# Mutating a helical minibinder against an HD domain-containing protein

The starting design is a 63-residue minibinder that lays two helices against a largely helical site on an HD domain-containing protein from Bacillales. All structures and outcomes here reflect a model's prediction of the interface, not laboratory measurement.

Target sequence: MFPDEEAMDDIIYVASVFHDVTKGIEPYQETGSVLVKSLLKDECSQEQLEFISDIIALHNIRNHEELPYYIKLVQDADMLDHFGTMEIWMKFLNSAHGEEHVLEAVQFWESEEYNSYLKKSRGQLNYDRSKSIFDAKLKFEQQFQERFKAECNGEVDFN

Starting binder sequence: MSSPLVKKAFEKFKEAMKIAVELAMENNDEDSKKYKRYGYINLIKFDIGTPQMISIYRYLRYN

Backbone model:
Amino acid sequence: MFPDEEAMDDIIYVASVFHDVTKGIEPYQETGSVLVKSLLKDECSQEQLEFISDIIALHNIRNHEELPYYIKLVQDADMLDHFGTMEIWMKFLNSAHGEEHVLEAVQFWESEEYNSYLKKSRGQLNYDRSKSIFDAKLKFEQQFQERFKAECNGEVDFN
Amino acid sequence: MSSPLVKKAFEKFKEAMKIAVELAMENNDEDSKKYKRYGYINLIKFDIGTPQMISIYRYLRYN
Repeated sequence: MFPDEEAMDDIIYVASVFHDVTKGIEPYQETGSVLVKSLLKDECSQEQLEFISDIIALHNIRNHEELPYYIKLVQDADMLDHFGTMEIWMKFLNSAHGEEHVLEAVQFWESEEYNSYLKKSRGQLNYDRSKSIFDAKLKFEQQFQERFKAECNGEVDFN
Repeated sequence: MSSPLVKKAFEKFKEAMKIAVELAMENNDEDSKKYKRYGYINLIKFDIGTPQMISIYRYLRYN
């Protein structure tokens, strides 16, 4: 059930901006929750700040099925944002930072590690609508991955 | 159209990331090295990923 208040849109927007802000300083959902309270203490009400910090603290917590609906929606939106076109360019960006060459991306997409990641990610989605979006995003990724591999092997004509 | 809260949040986020990156560049411990790497990724994700995440959230909520 969604709340009637449209003020939640601003809270969700701000929480989304900050949800990964301390990634690298672990556990980042906790350190980020603390940081946002300090940064925004004079910019919104204490009530708004508690919503924002709670969303950040809980956005990646997988075993709490009793979470408020807006946190479940944020969890699904965050998860879905790792797939589709985002997966493709984030993979190459991370590979460049790790000094991996292109064949390692192809090998990764064919690996059991990646297949397990896909299965786990889909299983962690809270809503059936989210799973449908996941499936559509994954279909596009697989088309890209197959074409990319074929071109890496020298294929030129695809219809 | 961003609300005053959202606009201020963007300003505070950018300032926090700038300070964190500057501090990480002055240090060579393991936490600073991790933050240098993730700080760059977070800035790119902020510019591209955050709008898409919000679009997904709104789609799920209103459809």

The binder's first helix places L5, A9 and F13 along a hydrophobic strip formed by target V14, V17, F18 and V21. Its second helix runs from the target loop at K23 to I25, past target S16, to the surface around target L73, A77 and I133. Binder K45 and R58 form salt bridges with target D20 and D9, respectively. Each mutant is made from the best design so far and compared with it.

## K34R + Y59A + R61F

Predicted affinity is essentially unchanged by K34R + Y59A + R61F, all in the second helix. Binder R61 rests on target L73, whereas the phenyl ring spreads to target F2, I12, Y69 and their neighbors. Alanine at 59 gives up the tyrosine's packing on target R129 and I133, and position 34 only grazes target G24 either way. Gains and losses may cancel, and the starting design stays.

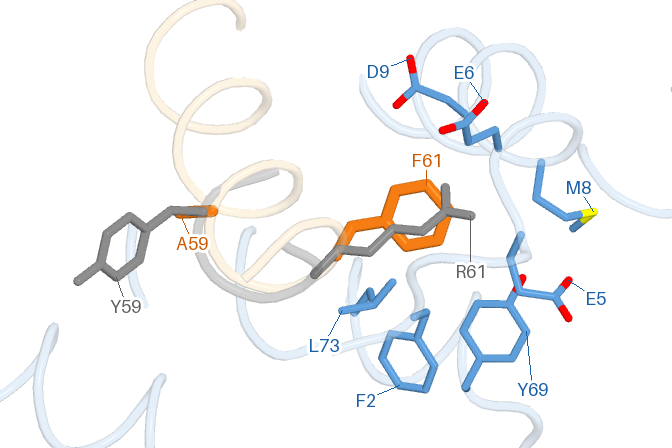
R61F and Y59A, with old side chains in gray, new ones in orange, and target residues including F2, Y69 and L73 in blue. Only one of the repeated predictions is pictured each time, with dashes for its possible hydrogen bonds; some don't hold up in repeat predictions, and the text doesn't count them.

## V6L + F13V + L60K

The calculation strongly disfavors V6L + F13V + L60K. Originally, binder V6 lies on target D10 and Y13, binder F13 covers target V17, F18 and V21, and binder L60 meets target R129, S130 and I133. The mutant cannot be placed reliably, so its contacts are unknown. Shrinking an aromatic anchor and charging a packed leucine position are both plausible causes.

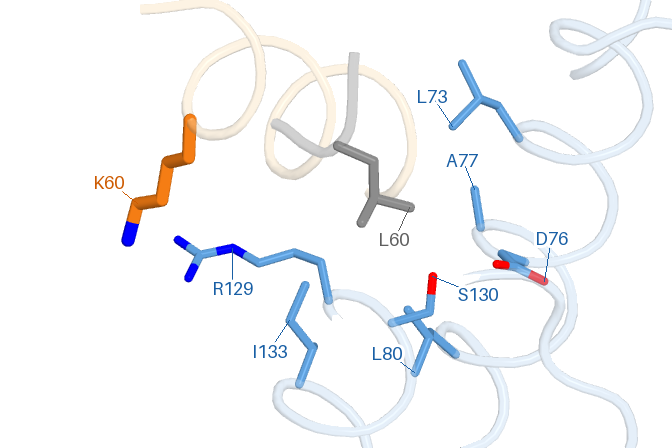
L60K, with the mutant laid onto the earlier design's pose, near target L73, R129, S130 and I133.

## L5F + I54L

With L5F + I54L, the design is about as likely to bind as before, by the model. Phenylalanine at the start of the first helix keeps the leucine's contacts with target V14, E43 and C44 and also reaches target I52. In the second helix, leucine at 54 stays on target Y13 while trading S16 for I12. These swaps preserve hydrophobic character and appear tolerated, but neither is kept.

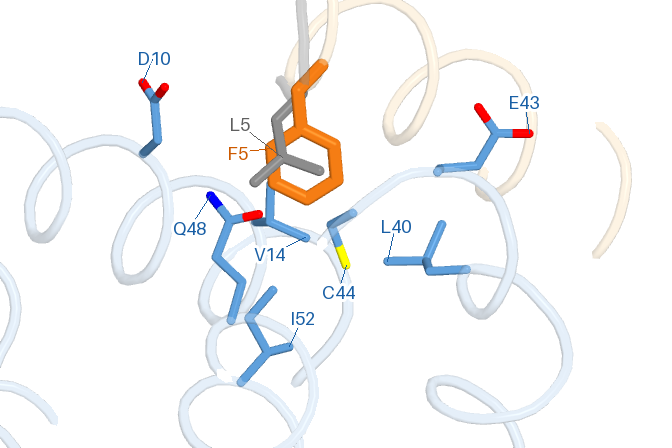
L5F beside target V14, E43, C44 and I52.

## L5F + I41Y + M53R

The combination L5F + I41Y + M53R is computed to be unfavorable, and no dependable bound arrangement emerges. Beforehand, binder I41 only brushes target N94, while binder M53 sits among target S16, H19, A77, D78 and D81. Since L5F was tolerated in the previous mutant, suspicion falls on the other two mutations. Arginine may fit the methionine's pocket poorly despite the nearby aspartates, though the larger residue at 41 could also contribute.

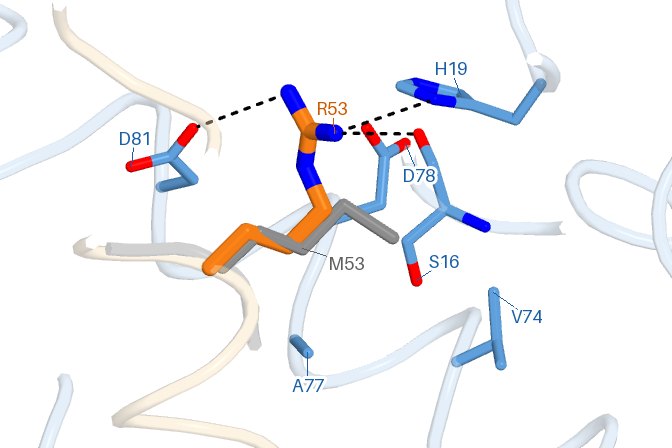
M53R with target S16, H19, A77, D78 and D81.

## D31E

D31E makes no appreciable difference to predicted affinity. Neither aspartate nor the longer glutamate holds a lasting contact with the target from this second-helix position, and the charge is the same. The starting design remains the best so far.

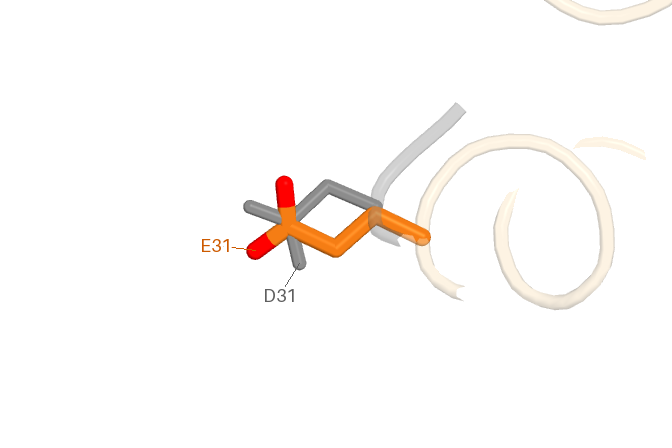
D31E, with no target residue close enough to be drawn.

## F10K + F46L

Predicted affinity increases with F10K + F46L. In the first helix, F10 lay against target Y13 and V17; lysine leaves V17 but keeps Y13 and adds a hydrogen bond to it. In the second helix, leucine at 46 maintains the contact with target V17, and binder I54 now reaches target I12. Two phenyl rings may have crowded the same valine, or the new hydrogen bond may help, but the effects cannot be separated. Both mutations are carried forward.

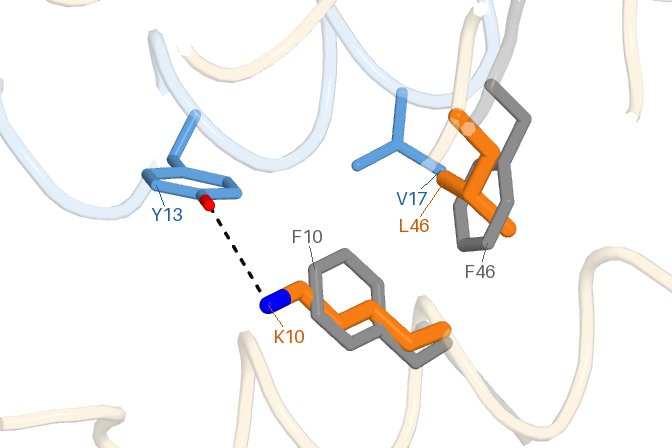
F10K and F46L beside target Y13 and V17.

## K12I

K12I is favored by the calculation and joins the best design so far. The first-helix lysine packed against target L40 and E43 without forming a salt bridge. Isoleucine keeps both partners and adds target L39, suggesting that this leucine-rich patch prefers a hydrocarbon side chain to a charged one. Elsewhere, binder M17 meets target V21, and binder Y35 moves its hydrogen bond from the backbone of target V21 to that of G24.

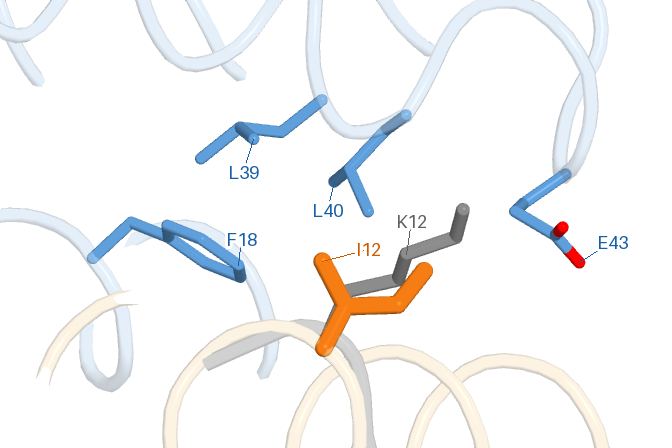
K12I with target F18, L39, L40 and E43.

## Q52A + I54L

The Q52A + I54L mutant is less likely to bind, by the model. Cutting Q52 back to alanine removes its packing on target M86 and leaves only a glancing contact with target D81. Leucine at 54 retains target I12 and Y13 but loses S16, and the salt bridge from binder K45 to target D20 disappears. The earlier tolerance of I54L points toward Q52A, although that was in a different background.

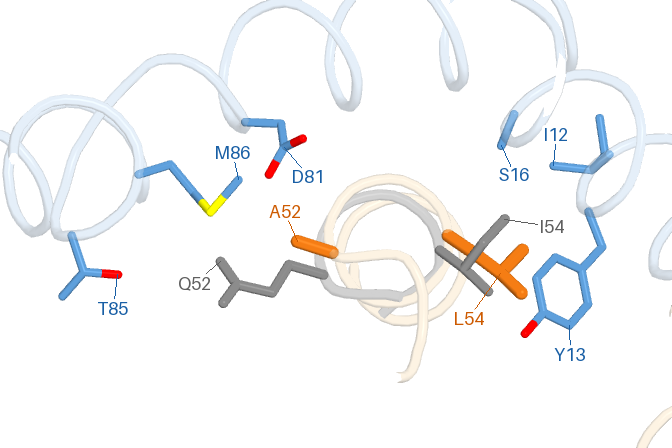
I54L and Q52A with target I12, Y13, S16, D81 and M86.

## D31E in the updated background

Made alongside the retained F10K, F46L and K12I, D31E is again computed to be neutral. Position 31 still has no stable partner on the target with either acidic side chain, and the aspartate stays.

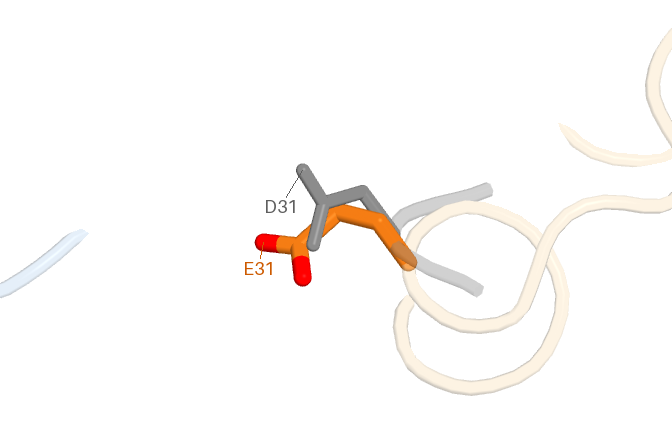
D31E on the binder, with no target residue near enough to show.

## R61K

The calculation has no clear preference for R61K. Near the end of the second helix, arginine now forms a salt bridge with target E5 and leans on target Y69 and L73. Lysine pairs with both E5 and D9 of the target and keeps L73, but leaves Y69. Either positive side chain seems to suit this acidic edge, and R61 is retained.

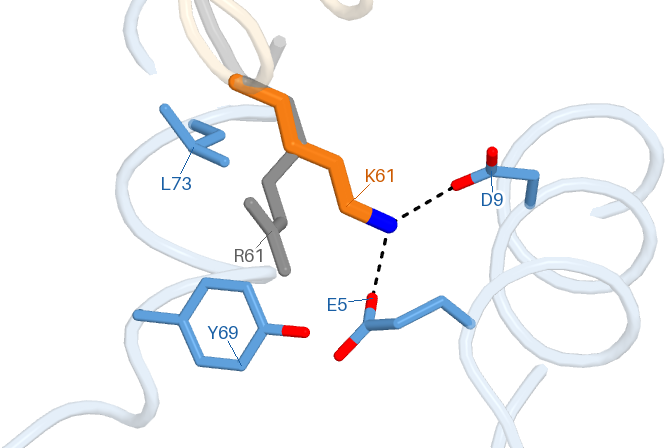
R61K with target E5, D9, Y69 and L73.

## L60Y

Predicted affinity decreases sharply with L60Y alone. Leucine fits between target L73, R129 and I133. Tyrosine keeps the first two and hydrogen-bonds to the side chain and backbone of target S130, but loses I133. Farther away, binder I48 leaves target W89 and binder Y35 leaves target G24. The larger, more polar ring probably shifts the second helix, at a cost that its hydrogen bonds do not repay.

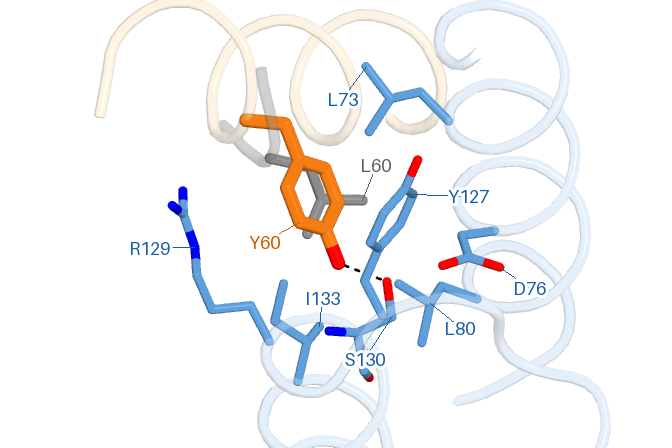
L60Y among target L73, R129, S130 and I133.

## S3K + M53K

S3K + M53K is computed to be highly unfavorable. In the binder's opening loop, S3 hydrogen-bonds to target D10, whereas lysine merely skims target E6 and D10. Lysine at 53 gains a salt bridge with target D78 and a hydrogen bond to H19, but loses the methionine's contact with target S16. Burying a charge may cost more than those bonds return, which would also fit M53R. Neither substitution at 53 is tested alone, however.

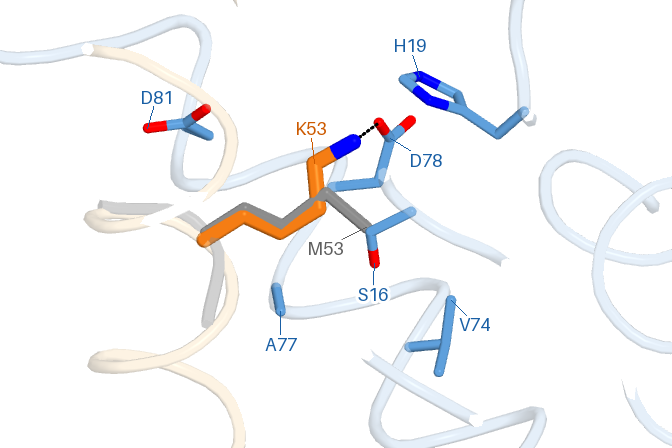
M53K with target S16, H19, A77, D78 and D81.

## I56Q + Y57W

The neighboring mutations I56Q + Y57W are disfavored by the calculation. Binder I56 lay against target A77, L80 and D81; glutamine keeps L80 and hydrogen-bonds to target K137 and the A77 backbone. Tryptophan at 57 retains target I12 and L73 but leaves Y70 and V74 for D9, Y13 and A77, with a hydrogen bond to target S16. Binder K45 also loses its salt bridge. Added polarity and bulk may disturb a well-fitted hydrophobic face.

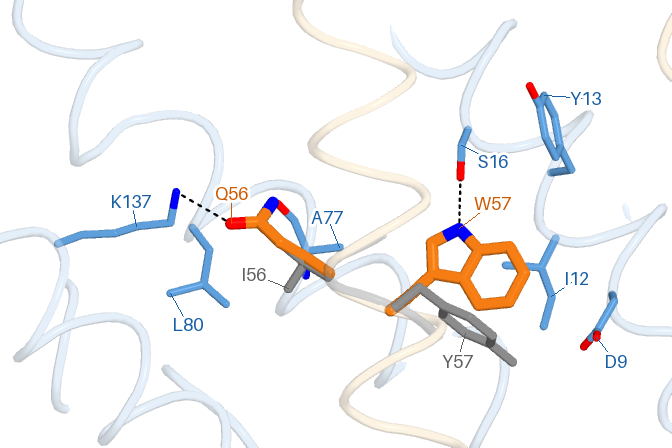
Y57W and I56Q with target I12, Y13, S16, A77, L80 and K137.

## N42R + Y57I + Y59F

By the model, N42R + Y57I + Y59F makes binding less likely. Binder N42 hydrogen-bonds to the backbone of target D20, and the longer arginine bonds to that of K23 instead. Isoleucine at 57 exchanges target Y70 for A77, while phenylalanine at 59 keeps its packing but lacks the hydroxyl that bonded to target R129. Binder Y35 and I48 also lose contacts, so the cost may be spread along the second helix.

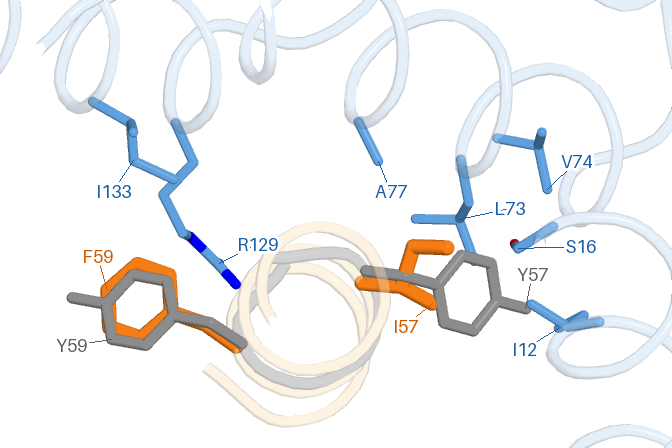
Y57I and Y59F with target I12, L73, V74, A77, R129 and I133.

## V6S + V21I + T50V

V6S + V21I + T50V is computed to be favorable, and all three are carried forward. Serine at 6 stays against target Y13 and turns simple packing on target D10 into a hydrogen bond. At 50, valine replaces threonine's hydroxyl with a methyl group, keeping target S16 and V17 while leaving Y13. Binder position 21 has no persistent contact before or after.

Binder R37 also gains a hydrogen bond to target H97, although binder K10 leaves target Y13 and binder I12 leaves target L39. A hydroxyl beside aspartate and a methyl beside valine both make chemical sense, but no single mutation can be credited.

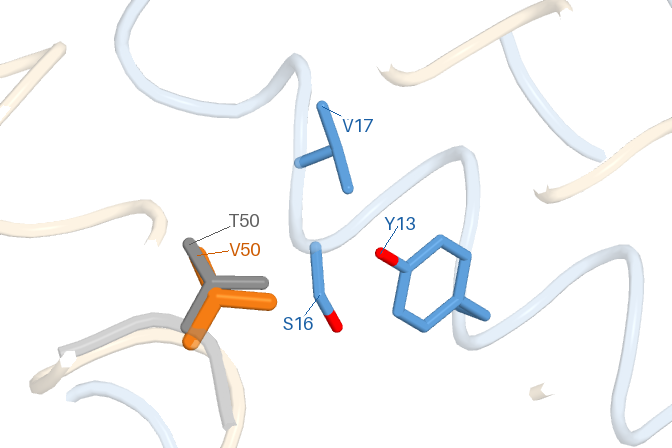
T50V beside target Y13, S16 and V17.

## Y35F + I41L + P51E

Y35F + I41L + P51E decreases predicted affinity. Without its hydroxyl, the ring at 35 loses the hydrogen bond to the target G24 backbone and settles on target T22 and I25. Leucine at 41 adds target L93 to the existing M90 contact, and glutamate at 51 hydrogen-bonds to target Y13, where proline had no regular partner. Losing the loop hydrogen bond, along with that between binder R37 and target H97, may outweigh these gains.

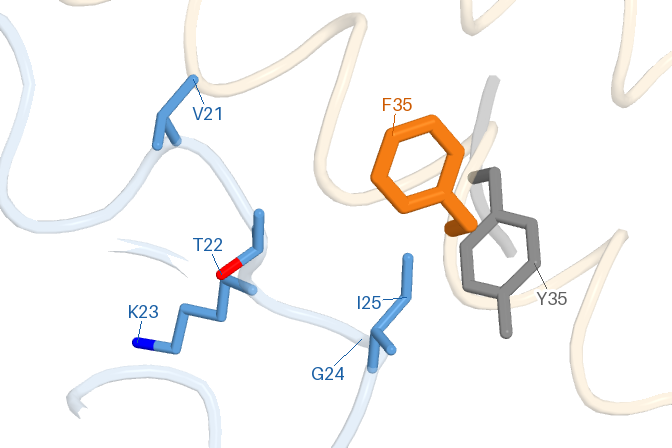
Y35F beside target V21, T22, K23, G24 and I25.

## F13W + K34E + Y57F

The F13W + K34E + Y57F mutant is far less likely to bind, by the model. Tryptophan at 13 keeps target V17, F18 and V21 and adds a hydrogen bond to the V17 backbone. Phenylalanine at 57 retains target I12, L73 and V74, and position 34 loses only a faint contact with target G24. These local changes do not explain so large a drop. Binder Y35 loses its hydrogen bond and R58 its salt bridge, while binder K45 approaches the like-charged target K23, hinting at a wider shift.

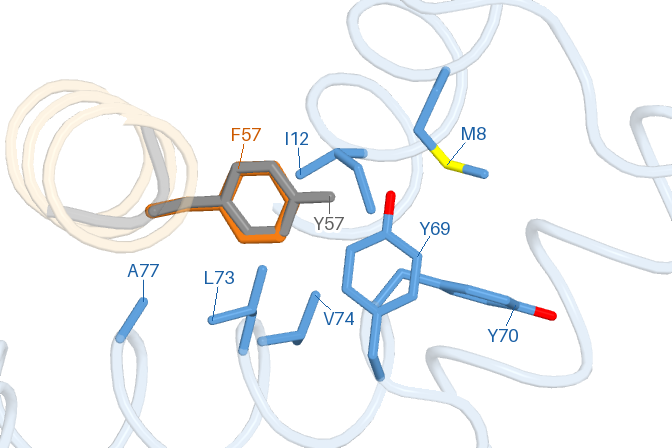
Y57F among target I12, Y70, L73 and V74.

## I12S + A16P

I12S + A16P is heavily disfavored by the calculation. Serine at 12 abandons the isoleucine's packing on target L40 and E43. Position 16 is marginal to the interface, with alanine near target L39 and proline near target F18, but proline lacks the backbone hydrogen that a helix needs. Binder S3 loses target D10, and binder L5 slips off target V14 and E43. This suggests a displaced first helix, to which either mutation could contribute.

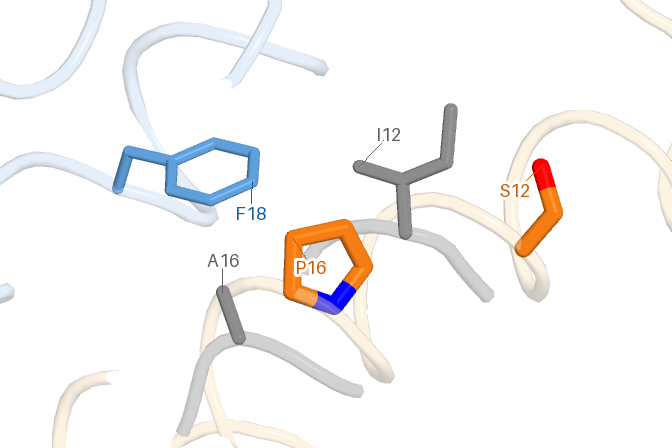
I12S and A16P near target F18, with the old binder laid onto the new pose.

## The final design

The overall best design carries V6S + F10K + K12I + V21I + F46L + T50V. Its interface is confidently modelled, and it is predicted to be far more likely to bind than the starting design.

Final binder sequence: MSSPLSKKAKEIFKEAMKIAIELAMENNDEDSKKYKRYGYINLIKLDIGVPQMISIYRYLRYN

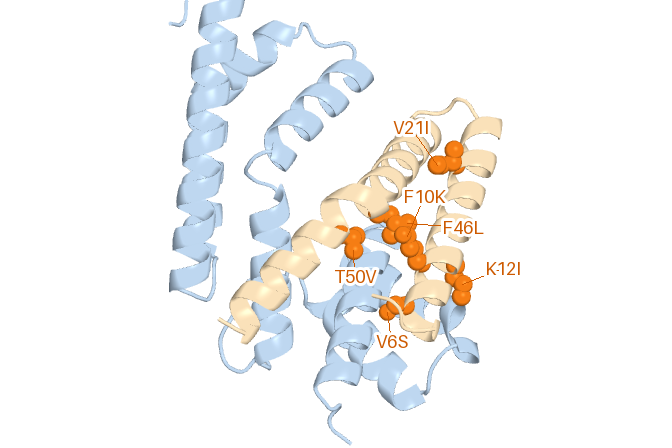
The whole final complex, with the target in pale blue, the binder in pale orange, and side chains that differ from the start as orange spheres.

## What this target wants from a binder

The predictions favor closely fitted hydrophobic side chains on both helices. On the first, binder L5, A9 and F13 cover the target strip from V14 to V21. Isoleucine at binder position 12, against target L40 and E43, is the one improvement isolated by a single mutation. On the second, binder L46 and V50 meet target V17, binder M53 fills the pocket by target H19 and A77, and binder I56, Y57 and L60 cover the surface around target L73, L80 and I133.

Around that core, the favored design has small hydrogen-bond donors at 3 and 6 for target D10, tyrosine at 35 and asparagine at 42 for the target backbone, and positive side chains at 58 and 61 for target D9 and E5.

The clearest thing to avoid is tyrosine in place of L60. Combined mutants also argue, less directly, against positive charge at 53 or 60, resizing F13, replacing Y57, trimming Q52, removing the Y35 hydroxyl and putting proline within the first helix. Several disfavored mutants gain hydrogen bonds or salt bridges, so the predictions support adding polar contacts only where the core packing survives.